User: Which surface does this nanobody cover on its target, a response regulator transcription factor from Paenibacillus?

Target: MYSILLIDDHPESGEVTKSWIEQDQYIHVTLIRTILEAKENLTKYNFNLCIYHLNKMLPVDLECIHLIQDIPILFIGQVHTYTMMDKLLNLGVIAFIENDPSHDQLIWTIRNVLNGISVLPVTLLKQLHHREGVMDYVVLNNKERSILECVAEGKSNKELAVIFCVSQRTVEYYLTNIFNKFEVHSRLEAVVAAKNRGMINV

Starting binder: EVQLVESGGGLVQPGGSLRLSCAASGYTFGIDYMGWYRQAPGKGREFVAAIFSDGDTYYADSVKGRFTISRDNSKNTVYLQMNSLRAEDTAVYYCAAVTEDELFISYWGQGTQVTVSS

Here is the predicted structure of the unmutated complex.
């Protein structure tokens, strides 16, 4: 028995999709309208797959995908930029359908994903290959970014302390956290890692 | 807990001098540095000068060569000698003490007004 969480913000689309998938008697679909409604279902039930079908993708929706942990995600929708696709992949999406799928396309994709096979459009896969050296996604808050900019300018820990009005011990704490985020061991490595990701302009 | 009392502010002509004092009392163990920050009307607080427990001093670029920070450890007092004052130095000057062990904890005085005006 497979259990699928379907998130679809359009009522008619969601019911049609559910009915198509449930033609297989060994698959049950739980249909909800928003990713924010997923929290209760994810805490109560185990799912083999999440299908994320939204007609409009808002920035808050991208930030909420992290709520869907440890299960594969099939995204159905338009991916307008490489940056959007890269974020979706880093958040756990392993399959994409860029247009409204036919019944056969949807069922074929679901079967592959349930068997551990990623499904990507050829054009999207080619775009990934053109970005050689794509690095792990790293998130810096504004303070961490400002600290790294000062480090790139050659500021010492004492200079950082007075600029940010914190102790030298606090500066060391911030730098250690930044180093851990980049998985590096030095100030120079952290500056290089941030520059390579386009996070600072020095 | 540290208590900071500033003195020495006032009105001065451009090119003049003032000396600010900041006396620290109470629990002064574990201070990493003491220093001066200033805030002009409608602006954010900006760094002016600091002196660390090891004696190292640091200055904002805008005051280098004109301002000198010093310390009398026997009195737990930090001084800021301000020379060649300009109109843009007009601000409330705050003394700060930052402890070695505290995340985001600093102690502030009430501030002393410095006005440079012809």
């Amino acid at each position: 028995m497979y259990s699928i969480l379907l998130i679809d913000d359009h009522p008619e689309s969601g019911e049609v999709t559910k009915s198509w998938i449930e033609q297989d008697q060994y698959i049950h679909v739980t249909l909800i309208r928003t990713i924010l409604e997923a929290k209760e279902n994810l805490t109560k039930y185990n799912f083999n797959l999440c299908i994320y079908h939204l007609n409009k993708m808002l920035p808050v929706d991208l930030e909420c995908i992290h709520l869907i942990q440890d299960i594969p995600i099939l995204f159905i929708g338009q991916v307008h930029t490489y940056t959007m696709m890269d974020k979706l992949l880093n958040l756990g999406v392993i399959a994409f359908i860029e247009n409204d799928p036919s019944h056969d396309q949807l069922i074929w994709t679901i079967r592959n994903v349930l068997n551990g096979i990623s499904v990507l459009p050829v054009t999207l896969l080619k775009q990934l290959h053109h970005r050689e050296g794509v690095m792990d996604y790293v998130v810096l808050n504004n303070k961490e970014r400002s600290i790294l900019e000062c480090v790139a300018e050659g500021k010492s820990n004492k200079e950082l302390a007075v600029i940010f009005c914190v102790s030298q011990r606090t500066v060391e704490y911030y730098l250690t956290n930044i180093f851990n985020k980049f998985e590096v061991h030095s100030r120079l490595e952290a500056v290089v890692a941030a520059k390579n990701r386009g996070m600072i302009n020095v | 807990e540290v208590q900071l009392v500033e003195s020495g502010g006032g009105l001065v002509q451009p090119g003049g001098s003032l000396r600010l004092s900041c006396a620290a009392s109470g629990y002064t163990f574990g201070i990493d540095y003491m220093g001066w920050y200033r805030q002009a009307p409608g602006k954010g607080r900006e760094f002016v000068a600091a002196i660390f427990s090891d004696g190292d001093t640091y200055y904002a670029d805008s005051v280098k060569g004109r301002f000198t920070i010093s310390r009398d450890n026997s009195k737990n007092t930090v001084y800021l000698q301000m020379n060649s004052l300009r109109a843009e130095d007009t601000a409330v000057y705050y003394c700060a003490a930052v402890t070695e062990d505290e995340l985001f904890i600093s102690y502030w005085g009430q501030g002393t007004q410095v006005t440079v005006s012809s």

Expert: It covers a patch of helix and connecting loop toward the target's C-terminus. All structures and outcomes here are computed, with no experiment behind them. Numbering is sequential along each chain, not by an antibody scheme.

The target's Val162 lies against binder Tyr33, Phe47, Ala50 and Phe52, while target Lys158 forms salt bridges with binder Asp54 and Asp56. The binder's CDR3 reaches across the target's Val166 and Ser167 to the following helix.

User: With the starting binder as our template, the best design so far, is predicted binding lower or higher after F52Y/S53R/F104Y?

Expert: Lower. In the template, binder Phe52 rests against target Lys158, Val162 and Gln168, and binder Phe104 against target Val166 and Tyr174. Binder Ser53 has no lasting contact. The substitutions add hydroxyls to the rings and a positive charge in CDR2, but this candidate cannot be placed reliably, so contacts cannot explain the loss.

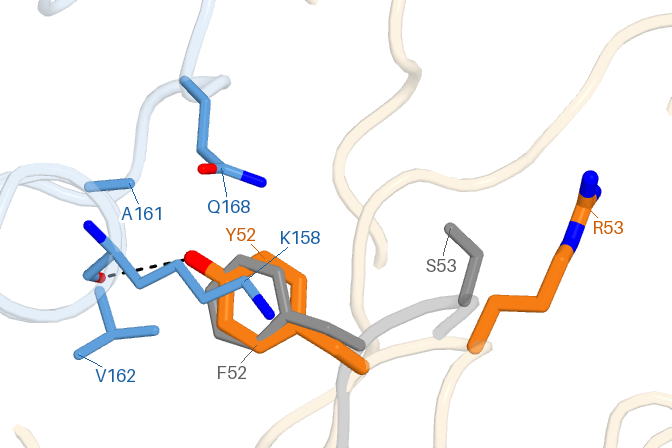
F52Y and S53R are shown with target Lys158, Ala161, Val162 and Gln168, with old side chains gray, new ones orange and target residues blue. Only one of the repeated predictions is pictured each time, with dashes for its possible hydrogen bonds; only those that persist from model to model count as bonds in the text.

User: Is F52Y/F104Y a predicted upgrade over the template?

Expert: No, it's a downgrade, again without a dependable pose. The tyrosines are therefore unfavorable together in this background even without S53R. A hydroxyl can be costly to bury without a partner, which may be the difficulty where these phenylalanines meet the target.

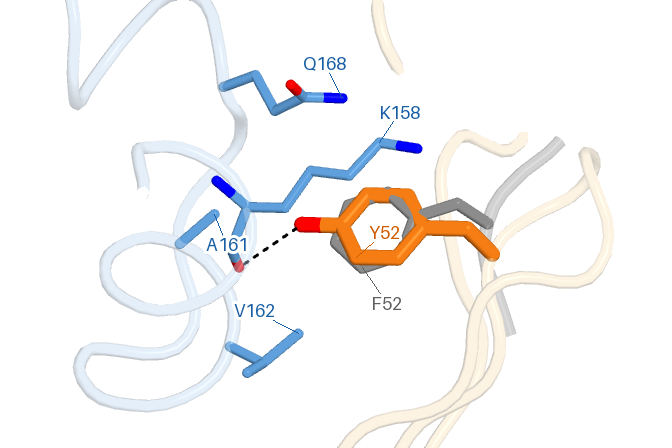
F52Y is shown beside target Lys158, Ala161, Val162 and Gln168.

User: Would D56S/V98M be a gain or a loss for modelled binding?

Expert: A large loss. Serine cannot reproduce binder Asp56's salt bridge to target Lys158, and methionine puts a longer chain where binder Val98 fits against target Val166 and Ser167. Either could be responsible, and no clear binding arrangement emerges.

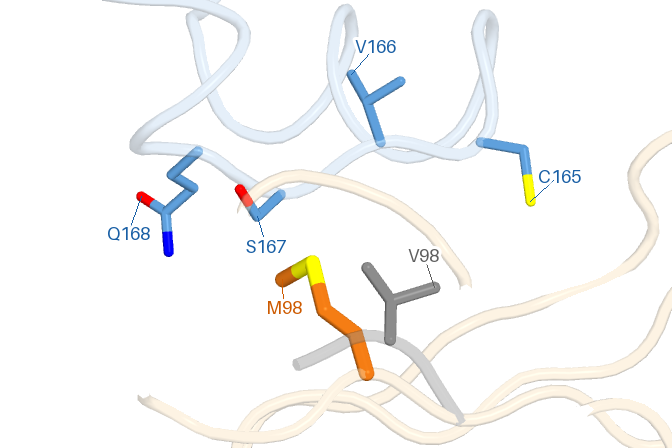
V98M is overlaid on the earlier design's pose, near target Cys165, Val166, Ser167 and Gln168.

User: What is the predicted consequence of F52Y/L103P/F104Y?

Expert: Improvement, and a large one, so this candidate becomes the template. Binder Tyr52 still lies against target Lys158 and Val162 and now hydrogen-bonds to the Lys158 backbone. Binder Pro103 gives up leucine's contact with target Thr170, and binder Tyr104 moves to target Ser167.

Elsewhere, binder Tyr37 and Tyr58 gain packing against target Val162, and binder Phe47 reaches target Ile163, although binder Asp32 loses some contact with target Gln168. The same tyrosines fare poorly without L103P, so proline makes the difference in their company. It may restrict CDR3 to a shape that accommodates them.

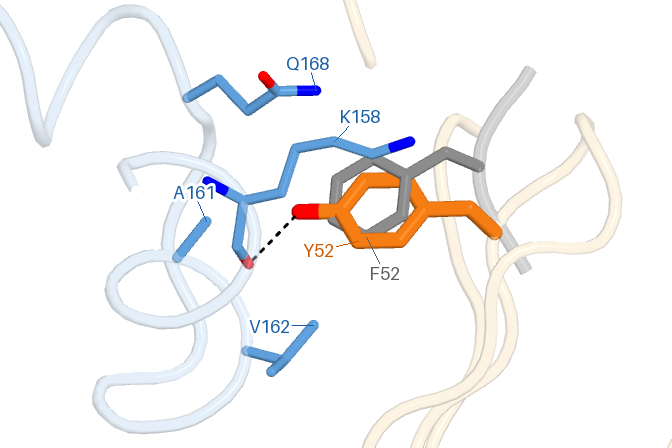
F52Y is shown with target Lys158, Ala161, Val162 and Gln168.

User: Is computed binding lower or higher after Y52F/Y104F?

Expert: Lower. The pose shifts, binder Phe52 lacks the hydrogen bond to target Lys158, and binder Phe104 settles against target Thr170, Tyr173 and Tyr174. The added packing around target Val162 and Ile163 disappears. Proline alone thus falls short of the full benefit, and at least one of the hydroxyls appears to contribute.

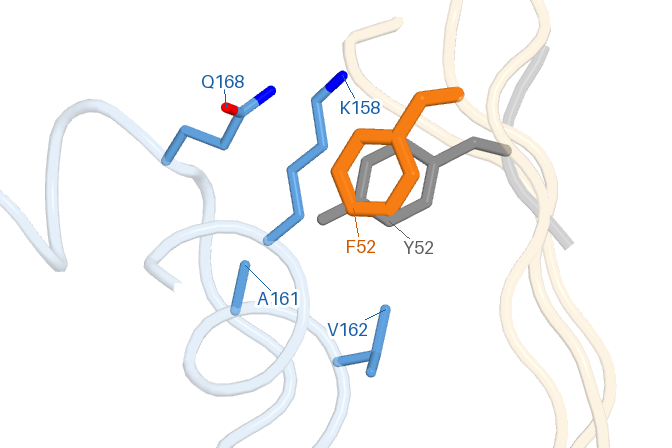
Y52F is shown beside target Lys158, Ala161, Val162 and Gln168.

User: Is Y33L/A50L expected to be an upgrade over the template?

Expert: No, it's a steep downgrade, with no trustworthy pose. Binder Tyr33, in CDR1, hydrogen-bonds to the backbone of target Ala161 and Val166, which a leucine side chain cannot do. Binder Ala50 sits against target Val162, where there may be little room for anything larger. The two effects cannot be separated here.

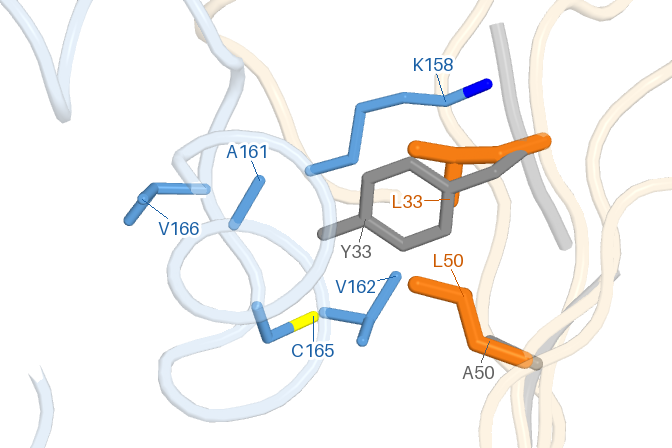
Y33L and A50L are overlaid on the earlier design's pose, near target Ala161, Val162, Cys165 and Val166.

User: Would D32H/A50M/D56F be a predicted gain or loss?

Expert: A loss, and the binder is modelled on a different surface. Its Asp32, Ala50 and Asp56 meet target Gln168, Val162 and Lys158, respectively, in the template. Now binder His32 lies against target Lys56, binder Phe56 meets target Arg33 and Thr34, and binder Met50 only grazes target Thr34, Leu36, Leu58 and Val60. Removing acidic groups while adding bulk plausibly spoils the original fit.

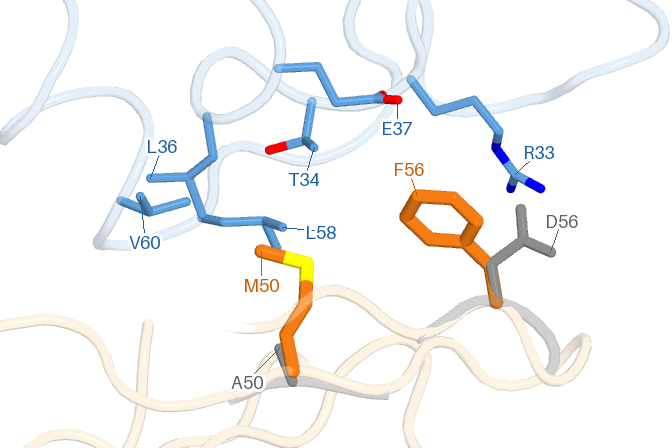
D56F and A50M are shown with the old binder laid onto the new pose, near target Arg33, Thr34, Leu36, Leu58 and Val60.

User: What verdict describes the computed effect of S53R/I105Q?

Expert: Improvement, and both substitutions enter the template. Neither binder position, 53 in CDR2 or 105 in CDR3, touches the target consistently before or after, so contacts do not explain the gain. An indirect effect on loop shape is possible, but neither substitution can be credited alone.

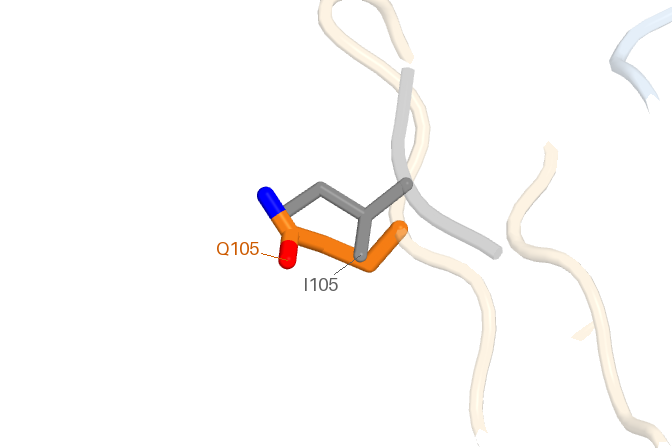
I105Q is shown with no target residue close enough to be drawn.

User: Does predicted binding end up lower or higher with Y52S/E102D?

Expert: Much lower. In this template, binder Tyr52 hydrogen-bonds to the target's Lys158 backbone and lies against Lys158, Val162 and Gln168. Binder Glu102 hydrogen-bonds to target Ser167 and leans on Arg169. Both replacements lose those contacts, probably because they are too short. Binder Asp54 also loses its salt bridge, and a new hydrogen bond from the binder's Pro103 backbone to target Thr170 does not compensate.

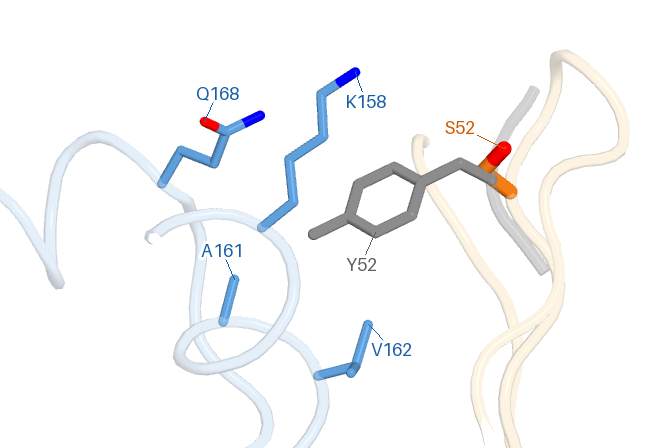
Y52S is shown with target Lys158, Ala161, Val162 and Gln168.

User: Do the predictions make Y52F/Y59F an upgrade?

Expert: No, a downgrade. Binder Phe52 keeps the ring contacts but cannot hydrogen-bond to target Lys158, and binder Phe47, Ala50 and Asp56 lose packing. Binder Tyr59 only brushes target Glu159, a contact phenylalanine does not keep. The missing hydroxyl at position 52 seems the likelier cause, though it is not isolated.

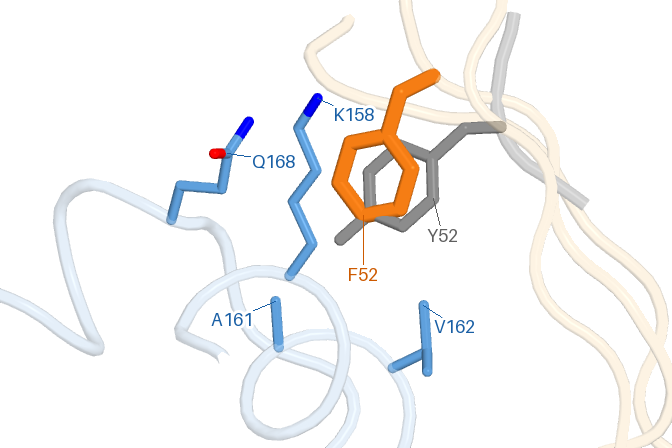
Y52F is shown near target Lys158, Ala161, Val162 and Gln168.

User: On the present template, would Y52F/Y104F be a modelled gain or loss?

Expert: A loss. Binder position 52 again gives up its hydrogen bond to the target backbone. Binder Tyr104 nestles against target Val166, Ser167 and Thr170, whereas phenylalanine just skims Thr170. The tyrosine pair is thus preferred alongside binder Pro103, with or without S53R/I105Q.

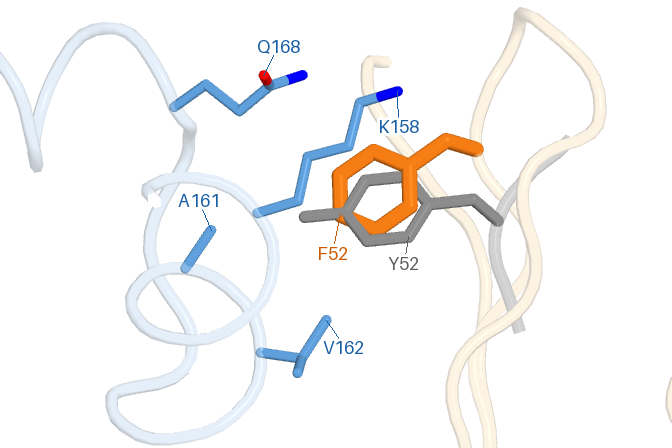
Y52F is drawn with target Lys158, Ala161, Val162 and Gln168.

User: Sum up the predicted effect of D32E/Y52D.

Expert: Decline. Binder Glu32 reaches target Ser167 and the Gln168 backbone, and binder Asp52 forms a salt bridge with target Lys158. However, binder Asp56 loses its own bridge to that lysine, and the tyrosine's packing and backbone hydrogen bond are gone. Another acid here may simply compete for a lysine that already has partners.

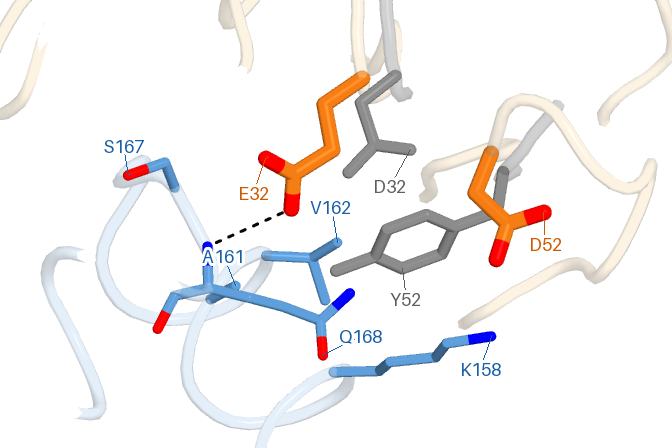
Y52D and D32E are shown with target Lys158, Val162, Ser167 and Gln168.

User: Is binding expected to be lower or higher after Y33D/Y52R/D56S?

Expert: Far lower, and the candidate finds no reliable placement. It removes binder Tyr33 and Tyr52, which cover target Val162 and hydrogen-bond to nearby backbone. It also takes an acidic partner from target Lys158 while introducing an arginine that could repel it. Any of these may contribute.

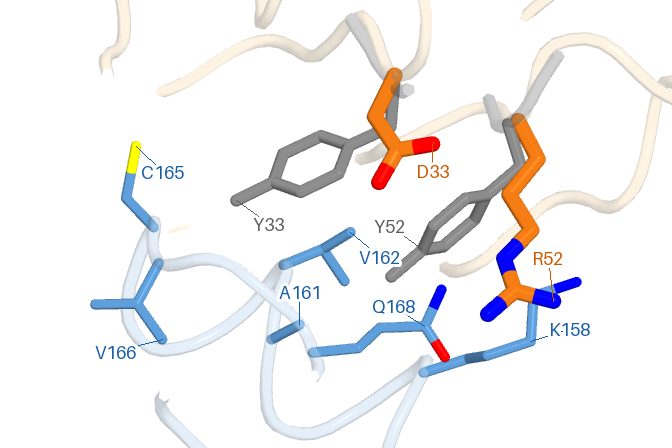
Y52R and Y33D are overlaid on the earlier design's pose, near target Lys158, Ala161, Val162 and Val166.

User: Is Y33W/Y59F a computed upgrade over the template?

Expert: No, it's a large downgrade. Binder Trp33 keeps the hydrogen bond to target Val166 and adds contact with Cys165, but loses the bond to the Ala161 backbone. Binder Phe59 loses tyrosine's faint contact with target Glu159, and binder Phe47, Asp56 and Tyr104 lose packing. The larger ring may unsettle its neighbors, although Y59F could share the blame.

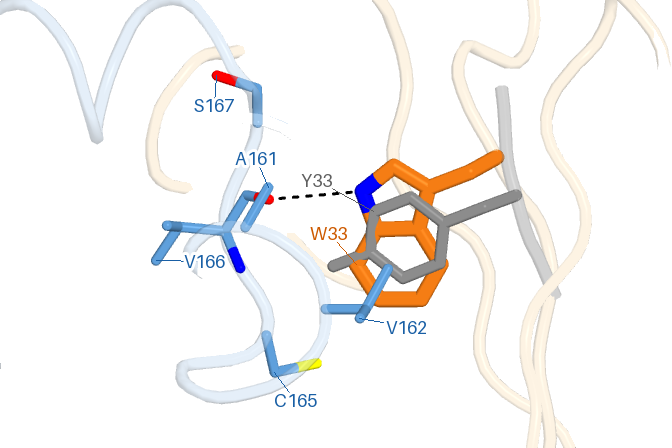
Y33W is shown with target Ala161, Val162, Cys165, Val166 and Ser167.

User: Would D32G/A50F/Y52G be a gain or a loss in the predictions?

Expert: A heavy loss, leaving the pose uncertain. The glycines remove binder Asp32's side chain from target Gln168 and binder Tyr52's ring from target Lys158 and Val162, and they may loosen the loops. Phenylalanine at binder position 50 could also crowd target Val162.

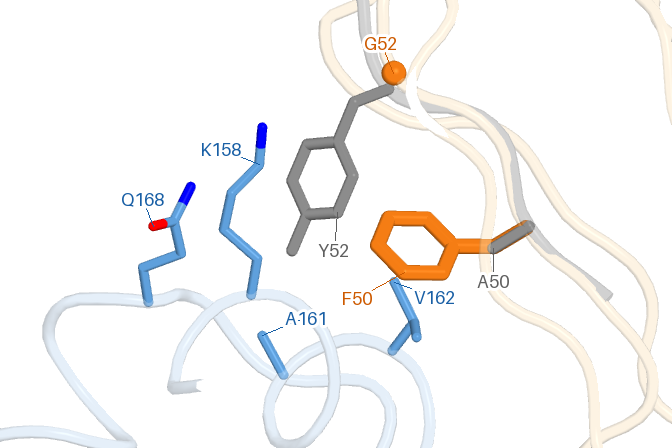
Y52G and A50F are overlaid on the earlier design's pose, near target Lys158, Ala161, Val162 and Gln168.

User: What does Y52F/P103L/Y104F do to modelled binding?

Expert: Decline. These substitutions restore the starting residues while keeping S53R/I105Q. Binder Leu103 regains target Thr170 and binder Phe104 regains target Tyr174, but the hydrogen bond to the target's Lys158 backbone goes, along with some packing on Lys158, Val162 and Ile163. A close fit on that helix seems to matter more than the recovered contacts.

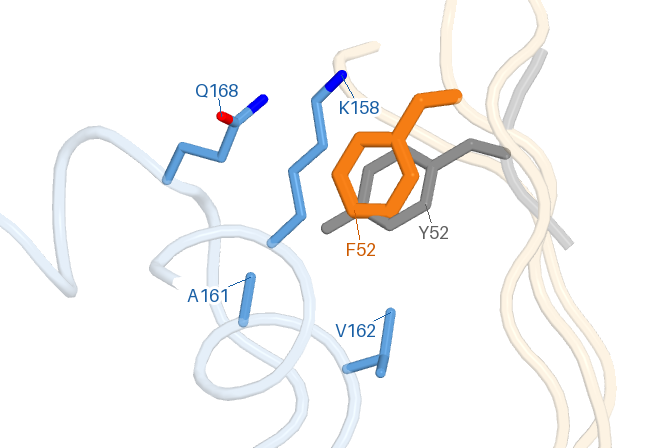
Y52F appears beside target Lys158, Ala161, Val162 and Gln168.

User: Is predicted binding lower or higher after D32A/V98I?

Expert: Neither; it is essentially the same, and the template stays. Binder Ala32 drops the hydrogen bond to target Gln168, while binder Ile98 keeps contact with target Cys165 but loses Val166. Those lost contacts look dispensable, unless the substitutions offset each other.

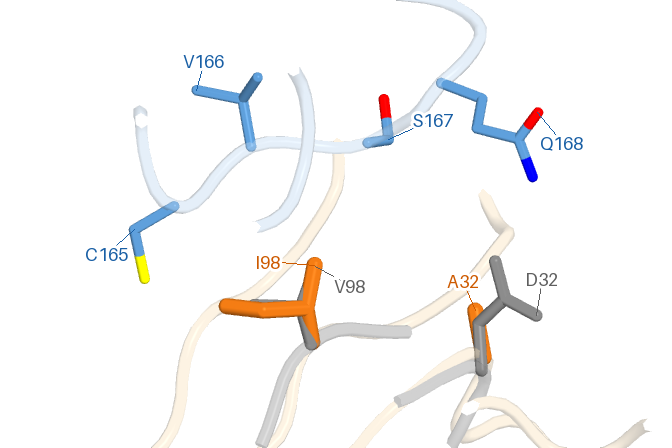
V98I and D32A are shown with target Cys165, Val166, Ser167 and Gln168.

User: Which design comes out best overall?

Expert: The one carrying F52Y/S53R/L103P/F104Y/I105Q. Its predicted binding is far better than the starting binder's, though confidence in its interface is only moderate.

Final binder: EVQLVESGGGLVQPGGSLRLSCAASGYTFGIDYMGWYRQAPGKGREFVAAIYRDGDTYYADSVKGRFTISRDNSKNTVYLQMNSLRAEDTAVYYCAAVTEDEPYQSYWGQGTQVTVSS

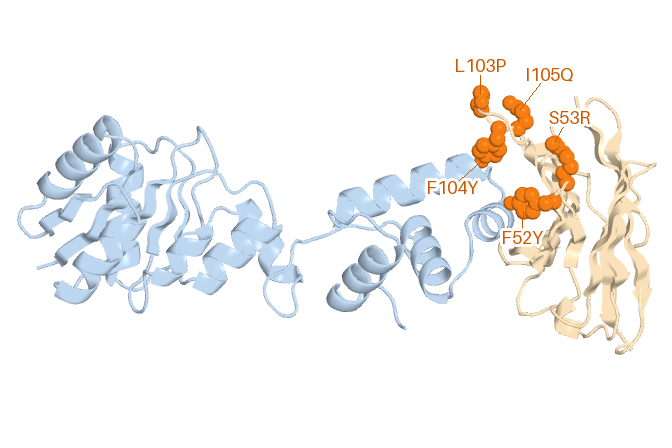
The final complex is shown with the target pale blue, the binder pale orange and side chains that differ from the start as orange spheres.

User: What does this target want from a binder?

Expert: The predictions favor aromatic side chains around target Val162, especially ones that also hydrogen-bond to exposed backbone. Binder Tyr33, Tyr37 and Tyr52 supply those bonds, with Phe47, Tyr58 and a small Ala50 completing the packing. Acidic side chains at binder positions 54 and 56 pair with target Lys158.

Along the target's Cys165 to Thr170 stretch, the favored design uses binder Val98 and Trp108 for hydrophobic contact, Glu102 for hydrogen bonding and Tyr104 for packing. The binder's Tyr52 and Tyr104 pair pays off with Pro103 but not with Leu103. Its Arg53 and Gln105 help as a pair without steady target contact, while its Asp32 appears less critical.

The predictions argue against replacing binder Tyr33 or Tyr52, enlarging Ala50 or removing the charge at position 56, although each of these warnings rests on candidates with several substitutions.